Designing a nanobody against a putative zinc-finger protein

The target was a putative zinc-finger domain-containing protein from an Elusimicrobiota bacterium, and the sequence used may represent just one of its domains.

Target sequence: MIIRCKDILNLLSDFFDDELDFKEEEFLFDHLYQCHRCLQIYNSYKQMLDLFHSLKPIKLEEDMRRSFHKWLHIEIKQIVIKKKYKKL

The binder was a nanobody of 121 residues, with three binding loops called CDR1, CDR2 and CDR3. Its numbering here simply follows the chain.

Starting nanobody: QVQLVESGGGLVQAGGSLRLSCAASGFTSDKYRLYWYRQAPGKEREWVAAIDIFLGSTRYADSVKGRFTISRDNAKNTVYLQMNSLKPEDTAVYYCNVLLRVGPGRYADYWGQGTQVTVSA

In silico complex, binder last:
Amino acid sequence: MIIRCKDILNLLSDFFDDELDFKEEEFLFDHLYQCHRCLQIYNSYKQMLDLFHSLKPIKLEEDMRRSFHKWLHIEIKQIVIKKKYKKL
Amino acid sequence: QVQLVESGGGLVQAGGSLRLSCAASGFTSDKYRLYWYRQAPGKEREWVAAIDIFLGSTRYADSVKGRFTISRDNAKNTVYLQMNSLKPEDTAVYYCNVLLRVGPGRYADYWGQGTQVTVSA
């Protein structure tokens, strides 16, 4: 199964919640090894989680989590658009 | 040639600690995932913990969460499994396993020879 850039946000959320099986992780990791922009999204997601765990209680406010996921979704759309036109 | 050498096993009393090592050689890529598995006599091999070397992510089986910690030393190309609060049911041969990316969607699978961990009551 080939993971597209638009699929990354849901997979990352499930990955950091320990909800992916090993096969899904393999597909996610293979994509991250190849796609620099999605690797940046992965790193940003991880950094946000690490920051909240170090500064505040583990539980994130729902509004903050939704705002970050919206930002990630916009970034994924921009990656898909760029890949469509960079295929020149 | 890829080689994986486990070490650090031994006999320990319940409640004690051990640190296992897996020294990897024979490849230069960091695009691989390293797993710890264990196998007790008469039982099937079971997964214990994993680390992705490129991404730095770790996962643990429910039976060992909070007790075992996987880490690495990039300078020595070695992955560690710190095992705390050991129980007799942790007694097993522990194996490291590397899933090395050799191309897009293509992986090579390597195993070490194992190291014995025995936890006495």
């Amino acid at each position: 199964m080939i993971i597209r850039c638009k699929d990354i946000l849901n997979l990352l959320s499930d990955f950091f919640d320990d909800e992916l099986d090993f096969k899904e992780e393999e597909f996610l990791f293979d994509h991250l090894y190849q796609c620099h922009r999605c690797l940046q999204i992965y790193n940003s997601y991880k950094q946000m989680l690490d920051l909240f765990h170090s500064l505040k209680p583990i539980k994130l406010e729902e509004d903050m989590r939704r705002s970050f996921h919206k930002w990630l979704h916009i970034e994924i759309k921009q990656i898909v658009i760029k890949k469509k036109y960079k295929k020149l | 040639q890829v080689q994986l050498v486990e070490s650090g096993g031994g006999l320990v009393q319940a409640g004690g600690s051990l640190r296992l090592s897996c020294a990897a050689s024979g490849f230069t890529s960091d695009k691989y995932r390293l797993y710890w598995y264990r196998q007790a006599p008469g039982k099937e091999r079971e997964w214990v913990a994993a680390i992705d070397i490129f991404l730095g992510s770790t996962r643990y089986a429910d039976s060992v969460k909070g007790r075992f910690t996987i880490s690495r030393d990039n300078a020595k190309n070695t992955v560690y499994l710190q095992m705390n609060s050991l129980k007799p049911e942790d007694t097993a041969v522990y194996y490291c396993n590397v899933l090395l990316r050799v191309g897009p969607g293509r992986y090579a699978d390597y195993w070490g020879q194992g190291t014995q961990v025995t936890v006495s009551a």

The site on the target was mostly helical. It combined aromatic and aliphatic residues (F15, F16, F29, L32, Y33, L39, Y42) with acidic ones (D18, E25, E26, D30), along with Q34 and K46. All structures and binding effects described here were predicted by computer, and none was measured in a laboratory.

Each mutant was made from, and compared with, the best design up to that point, called the parent sequence. The first parent was the starting nanobody, which could not be placed reliably on the target.

1. R33Y in CDR1 and P104R in CDR3 together gave a predicted loss. One swap exchanged a positive charge for an aromatic ring, and the other replaced a rigid proline with a flexible, charged residue. The mutant's placement was as uncertain as the parent's, so no contact could explain the result. Neither swap was kept.

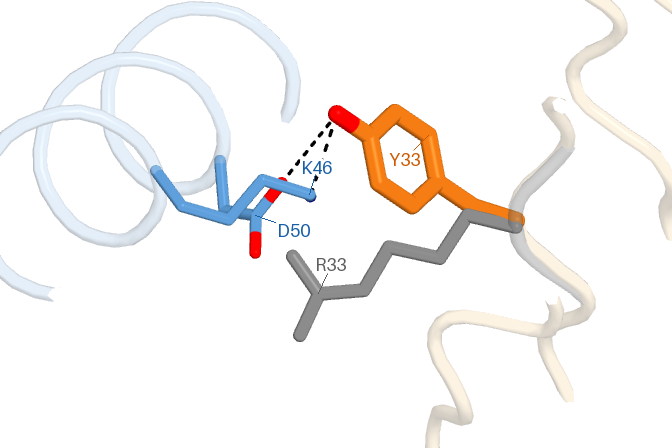
R33Y near target K46 and D50, with the old binder laid onto the new pose; in the close-ups the old side chain is gray, the new one orange and target residues blue. Each close-up shows one of several predicted models, with close polar atoms joined by dashes; the text follows the consensus of the predictions, so the two can differ.

2. L55Y and S57T, both in CDR2, were predicted to weaken binding. Both enlarged the side chain, but without a dependable model of the complex, the cause remained unknown. The parent sequence stayed.

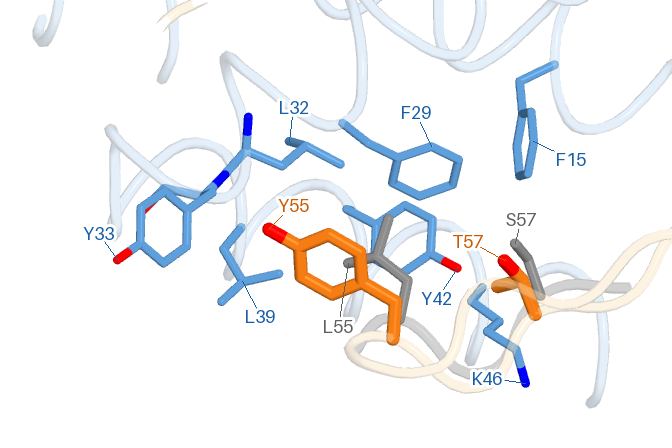
L55Y and S57T with target F15, F29, L32, Y33, L39, Y42 and K46.

3. Y107R in CDR3 left computed binding about the same. Unlike the parent, this mutant settled into a definite position, where the arginine lay against target D30, formed a salt bridge with it and hydrogen-bonded to the backbone of target E26. A positive side chain suited these acidic neighbours, yet the contacts brought no overall advantage, and the swap was not adopted.

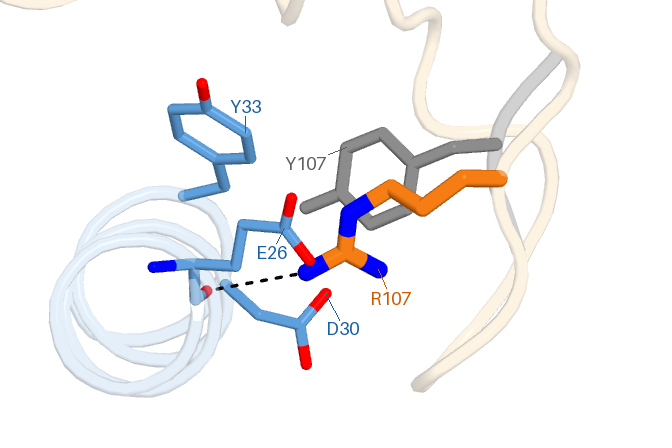
Y107R with target E26, D30 and Y33.

4. With R101Y in CDR3, computed binding went up. The old arginine had no contacts that could be trusted, whereas the new tyrosine rested against target Y33. Two aromatic rings can bury a broad surface between them, which may have helped fix the loop in place. This mutant became the parent sequence.

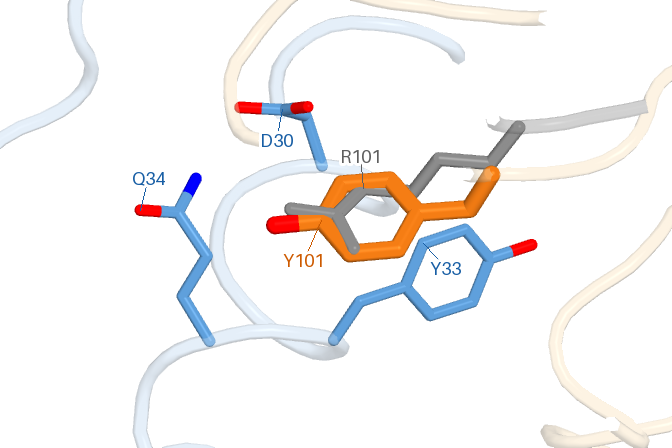
R101Y with target D30, Y33 and Q34.

5. The CDR2 pair G56D and S57F was predicted to strengthen binding. Binder G56 had only grazed target K46, but the aspartate made both a salt bridge and a backbone hydrogen bond with it. Binder S57 had touched target F15, and the larger phenylalanine reached target F29 as well. Elsewhere, binder K31 lost its packing against target Y33. Charge pairing and greater nonpolar burial were both plausible causes, and could not be separated here. Both swaps were carried forward.

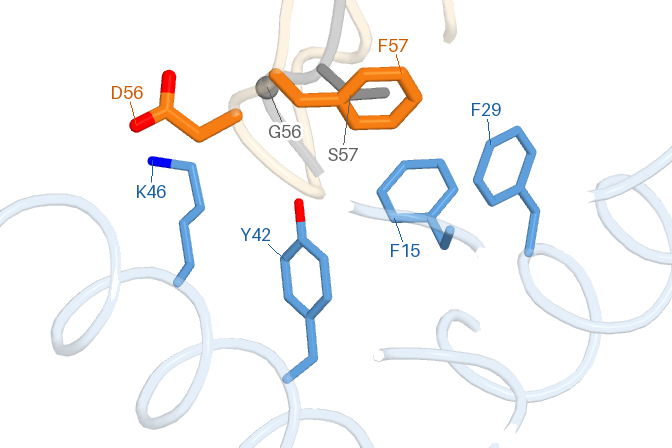
S57F and G56D with target F15, F29, Y42 and K46.

6. K31V in CDR1, combined with Y107K in CDR3, produced a large predicted loss. In the parent, binder K31 hydrogen-bonded to the backbone of target Y33, and binder Y107 leaned on that same residue. The mutant could no longer be positioned with confidence. Disturbing two contacts to one target residue may have been too much, though either swap alone could have been responsible. Both were discarded.

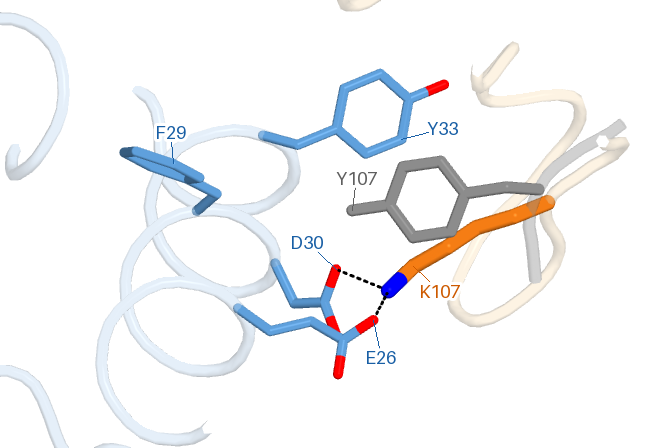
Y107K with target E26, F29, D30 and Y33.

7. The mutant carrying D30S in CDR1 and Y107R in CDR3 was predicted to bind more tightly. Binder position 30 had no lasting contact as either aspartate or serine. Position 107 traded its packing against target Y33 for salt bridges with target E26 and D30, and binder R33 gained a salt bridge with target E26. Both swaps made the nanobody more positive, which probably suited this acidic surface. Y107R alone had made no difference in an earlier parent, so it could not be given sole credit. The pair entered the parent sequence.

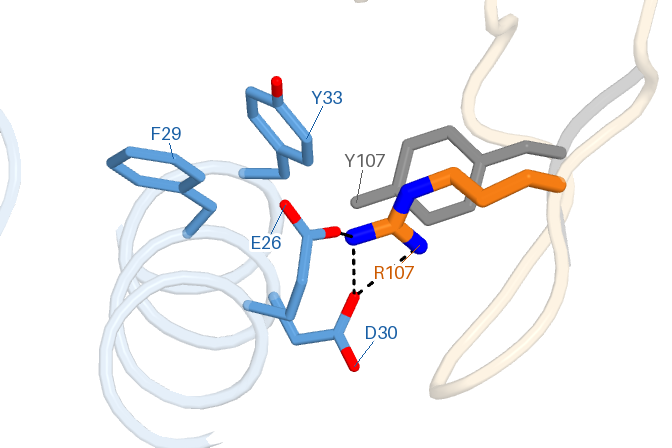
Y107R with target E26, F29, D30 and Y33.

8. D52N in CDR2 brought a predicted gain. The aspartate had hydrogen-bonded to target Y33 and pressed against it, while the asparagine only brushed target F29 and Y33. The loop's other contacts shifted too: binder F57 exchanged target F29 for F16, and binder L55 left target Y33. These changes did not obviously explain the gain. One possibility was that a neutral amide cost less to bury beside aromatic rings than a charged carboxylate. The swap was kept.

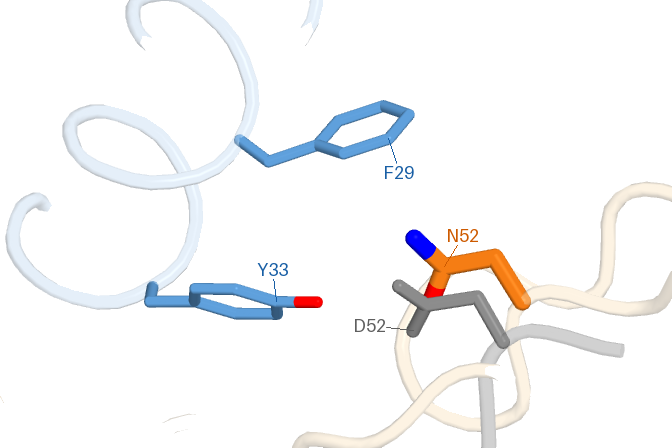
D52N with target F29 and Y33.

9. Computed binding went down with F54T in CDR2. Threonine touched target Y33 and L39, just as phenylalanine had, but binder D56 lost its backbone hydrogen bond to target K46. The small, branched side chain may have filled the space less well and let the loop shift. The parent kept F54.

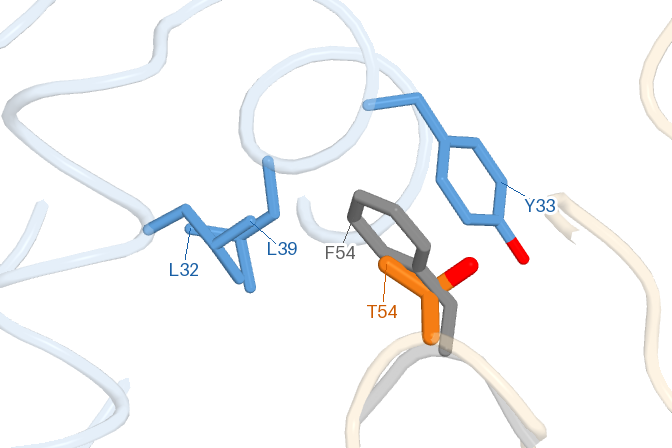
F54T with target L32, Y33 and L39.

10. D109N in CDR3 made no appreciable difference to predicted binding. Neither residue held a contact with the target. Removing a negative charge was evidently not enough in itself at this position, and the swap was left out.

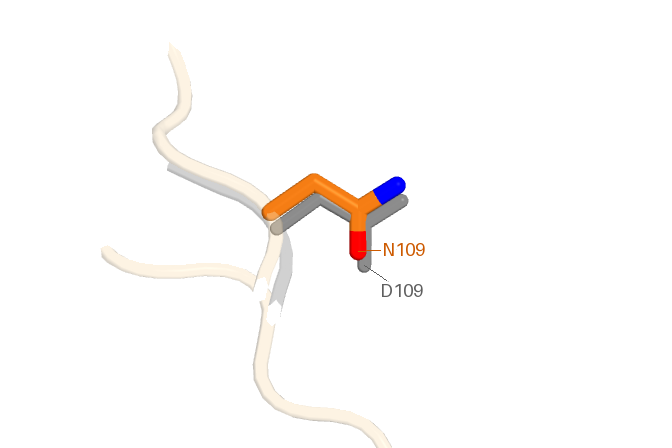
D109N, with no target residue close enough to be drawn.

11. After I53V in CDR2, computed binding was essentially unchanged. Although it sat within a loop that bound the target, this position made no stable contact before or after the loss of one methyl group. The parent retained isoleucine.

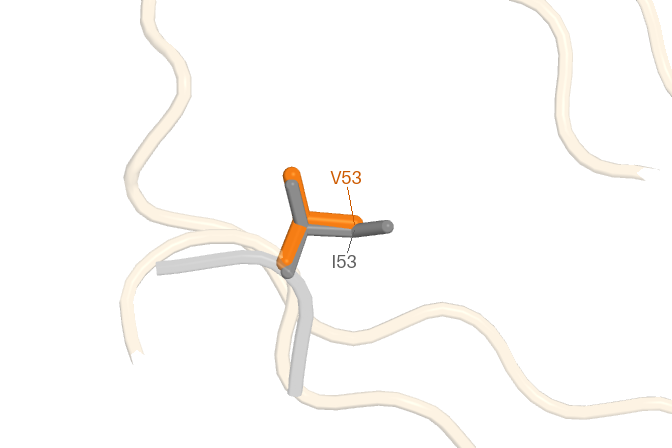
I53V, with no target residue close enough to be drawn.

12. L55F in CDR2 was predicted to weaken binding sharply. Leucine had nestled among target F29, L32 and Y42, with a backbone hydrogen bond to Y42. Phenylalanine kept all of these and added target Y33 and L39. However, binder K31 lost its hydrogen bond to the backbone of target Y33, and binder F57 moved from target F16 back to F29. The ring was probably too bulky for the space, displacing the nanobody even as it touched more residues. The predicted loss in mutant 2, which had tyrosine here, was consistent with that reading. Leucine stayed.

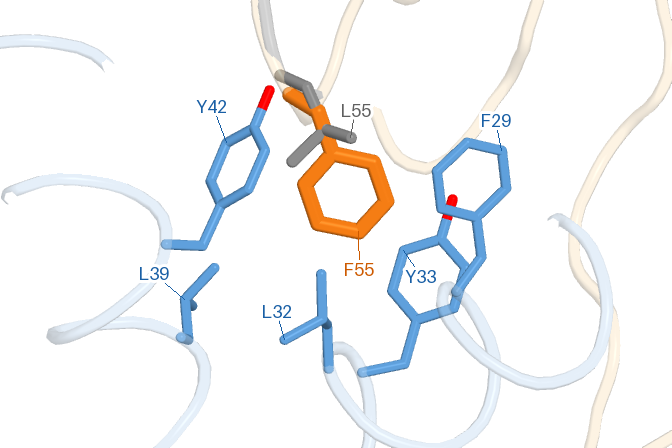
L55F with target F29, L32, Y33, L39 and Y42, with the old binder laid onto the new pose.

13. F54H in CDR2 was predicted to bind about as well as the parent. Histidine preserved the contacts with target Y33 and L39. Set beside the threonine result, this suggested that a flat ring mattered more here than strong hydrophobicity. With nothing gained, the parent sequence was unchanged.

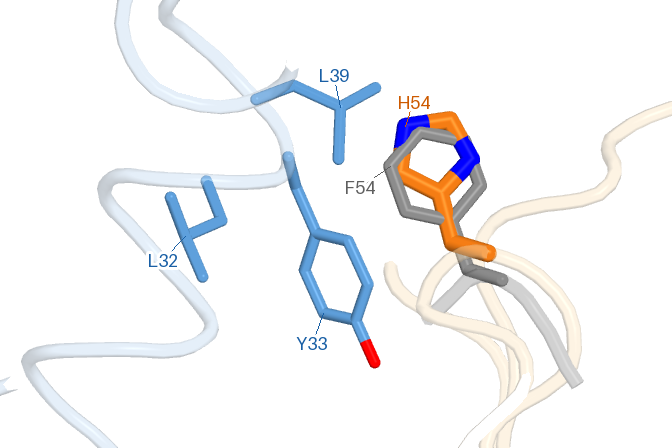
F54H with target L32, Y33 and L39.

14. Y32F in CDR1 together with R59K in CDR2 was expected to hurt binding. Binder position 32 only skimmed target Y33 with either ring, and lysine at 59 kept the arginine's salt bridges with target D18 and E25. The visible difference lay elsewhere, as binder R107 lost its salt bridge with target D30. That may have contributed, but it could not be traced to either swap. Both were dropped.

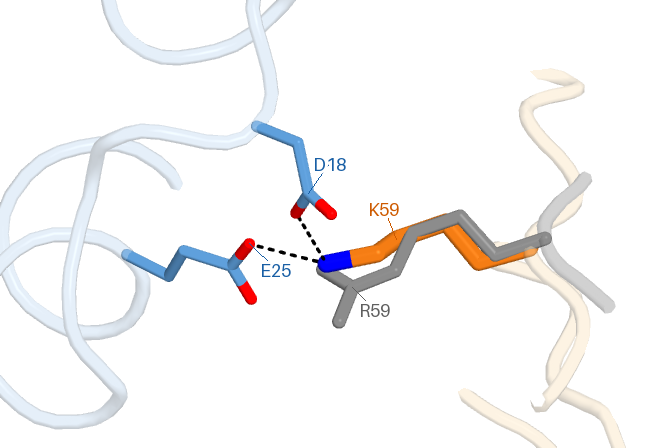
R59K with target D18 and E25.

15. R106L in CDR3 yielded neither a predicted gain nor a loss. Unlike its neighbour R107, binder R106 had no persistent partner on the target, and leucine found none either. Its charge appeared dispensable, but the swap was not taken up.

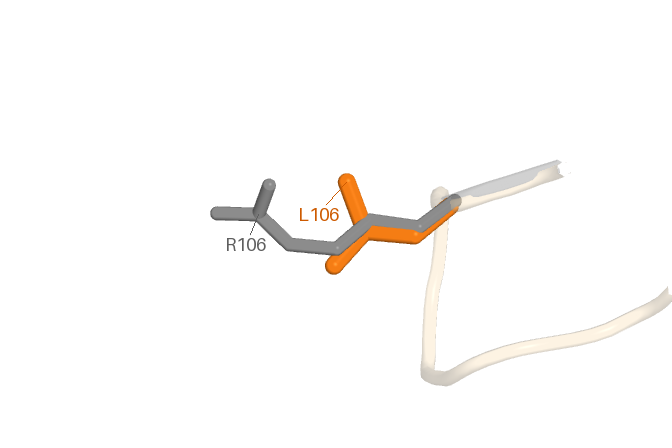
R106L, with no target residue close enough to be drawn.

16. Computed binding held level with F57M in CDR2. Methionine covered target F15 and F16 as phenylalanine had, and binder R59 picked up some packing against target D18. A sizeable nonpolar side chain seemed sufficient here, with or without a ring. F57 remained in the parent.

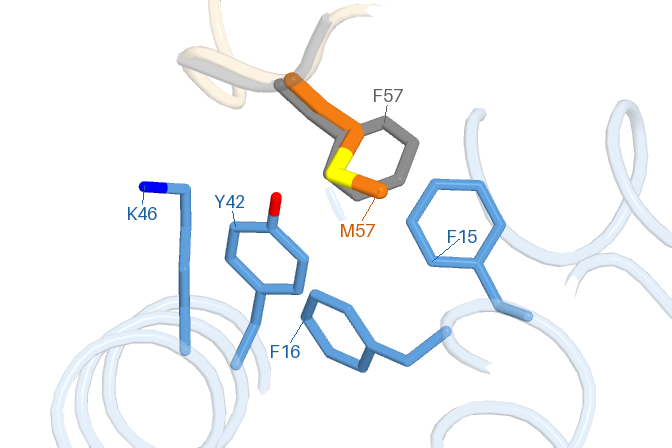
F57M with target F15, F16, Y42 and K46.

17. With N52D in CDR2 and Y101R in CDR3, computed binding fell steeply. The aspartate regained its hydrogen bond and packing with target Y33, and binder L55 returned to that residue too. The arginine touched target Y33, as the tyrosine had, and added contact with target Q34 and a salt bridge with target D30. These extra contacts did not account for the loss. The pair did, however, undo two swaps that had each given a predicted gain alone, suggesting that uncharged side chains were preferred beside target Y33. Neither reversal was kept.

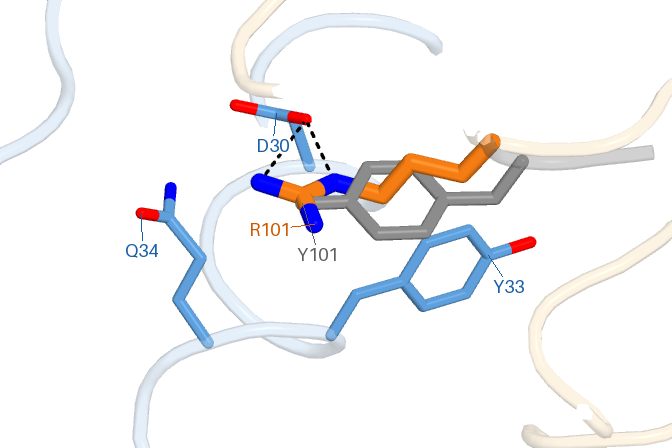
Y101R with target D30, Y33 and Q34.

18. R59Y in CDR2 had little effect on predicted binding. The arginine's salt bridges with target D18 and E25 gave way to glancing contacts between the tyrosine and target F15, E25 and F29. Those bridges may have been worth little, since charged groups must give up favorable interactions with water in order to pair. The parent sequence stood.

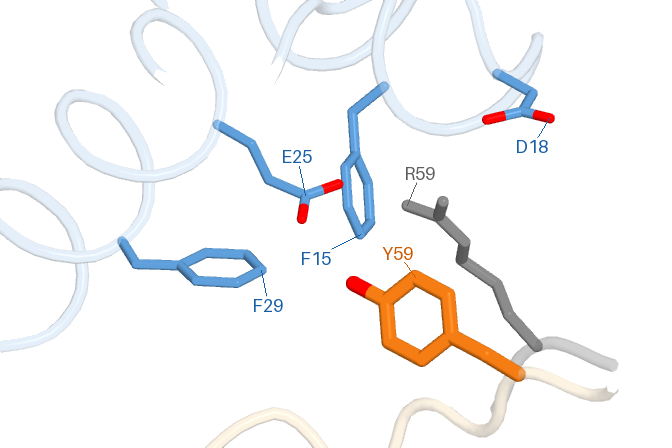
R59Y with target F15, D18, E25 and F29.

The best design overall was mutant 8, which carried D30S, D52N, G56D, S57F, R101Y and Y107R. It was predicted to bind far more tightly than the starting nanobody, although its modelled interface was only moderately certain.

Final nanobody: QVQLVESGGGLVQAGGSLRLSCAASGFTSSKYRLYWYRQAPGKEREWVAAINIFLDFTRYADSVKGRFTISRDNAKNTVYLQMNSLKPEDTAVYYCNVLLYVGPGRRADYWGQGTQVTVSA

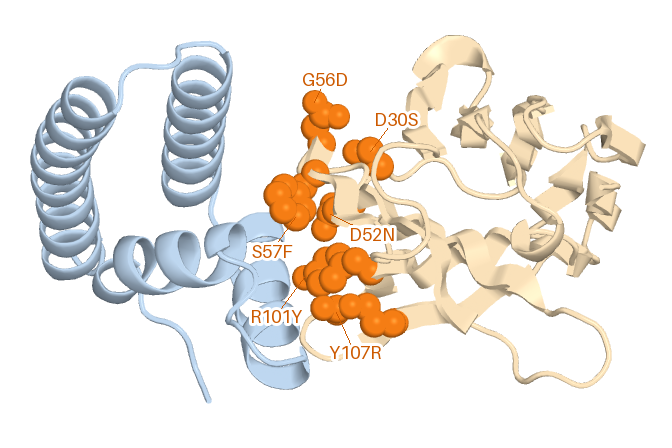
The whole final complex, with the target in pale blue, the binder in pale orange and the side chains that differ from the start as orange spheres.

The predictions favored a binder that covered the target's aromatic patch with well-fitted, uncharged side chains. In CDR2, that meant leucine at 55 against target F29, L32 and Y42, a ring (phenylalanine or histidine) at 54 against target Y33 and L39, and phenylalanine or methionine at 57 over target F15 and F16. Around target Y33, they favored tyrosine at binder position 101 and asparagine at 52, with binder K31 hydrogen-bonding to the target's backbone.

Polar contacts bordered this patch. Binder R107 paired with target E26 and D30, and binder R33 with target E26, while binder G105 and D56 made backbone hydrogen bonds with target D30 and K46, respectively. Their individual worth was less clear, and the salt bridges of binder R59 proved replaceable. The swaps tried at 53, 106 and 109, which lacked lasting contacts, changed little.

The predictions argued against an aromatic ring at binder position 55, a small residue such as threonine at 54, and the charged residues aspartate at 52 and arginine at 101. They also cautioned against judging a swap by how many residues it touched, since added contacts sometimes came with much weaker computed binding.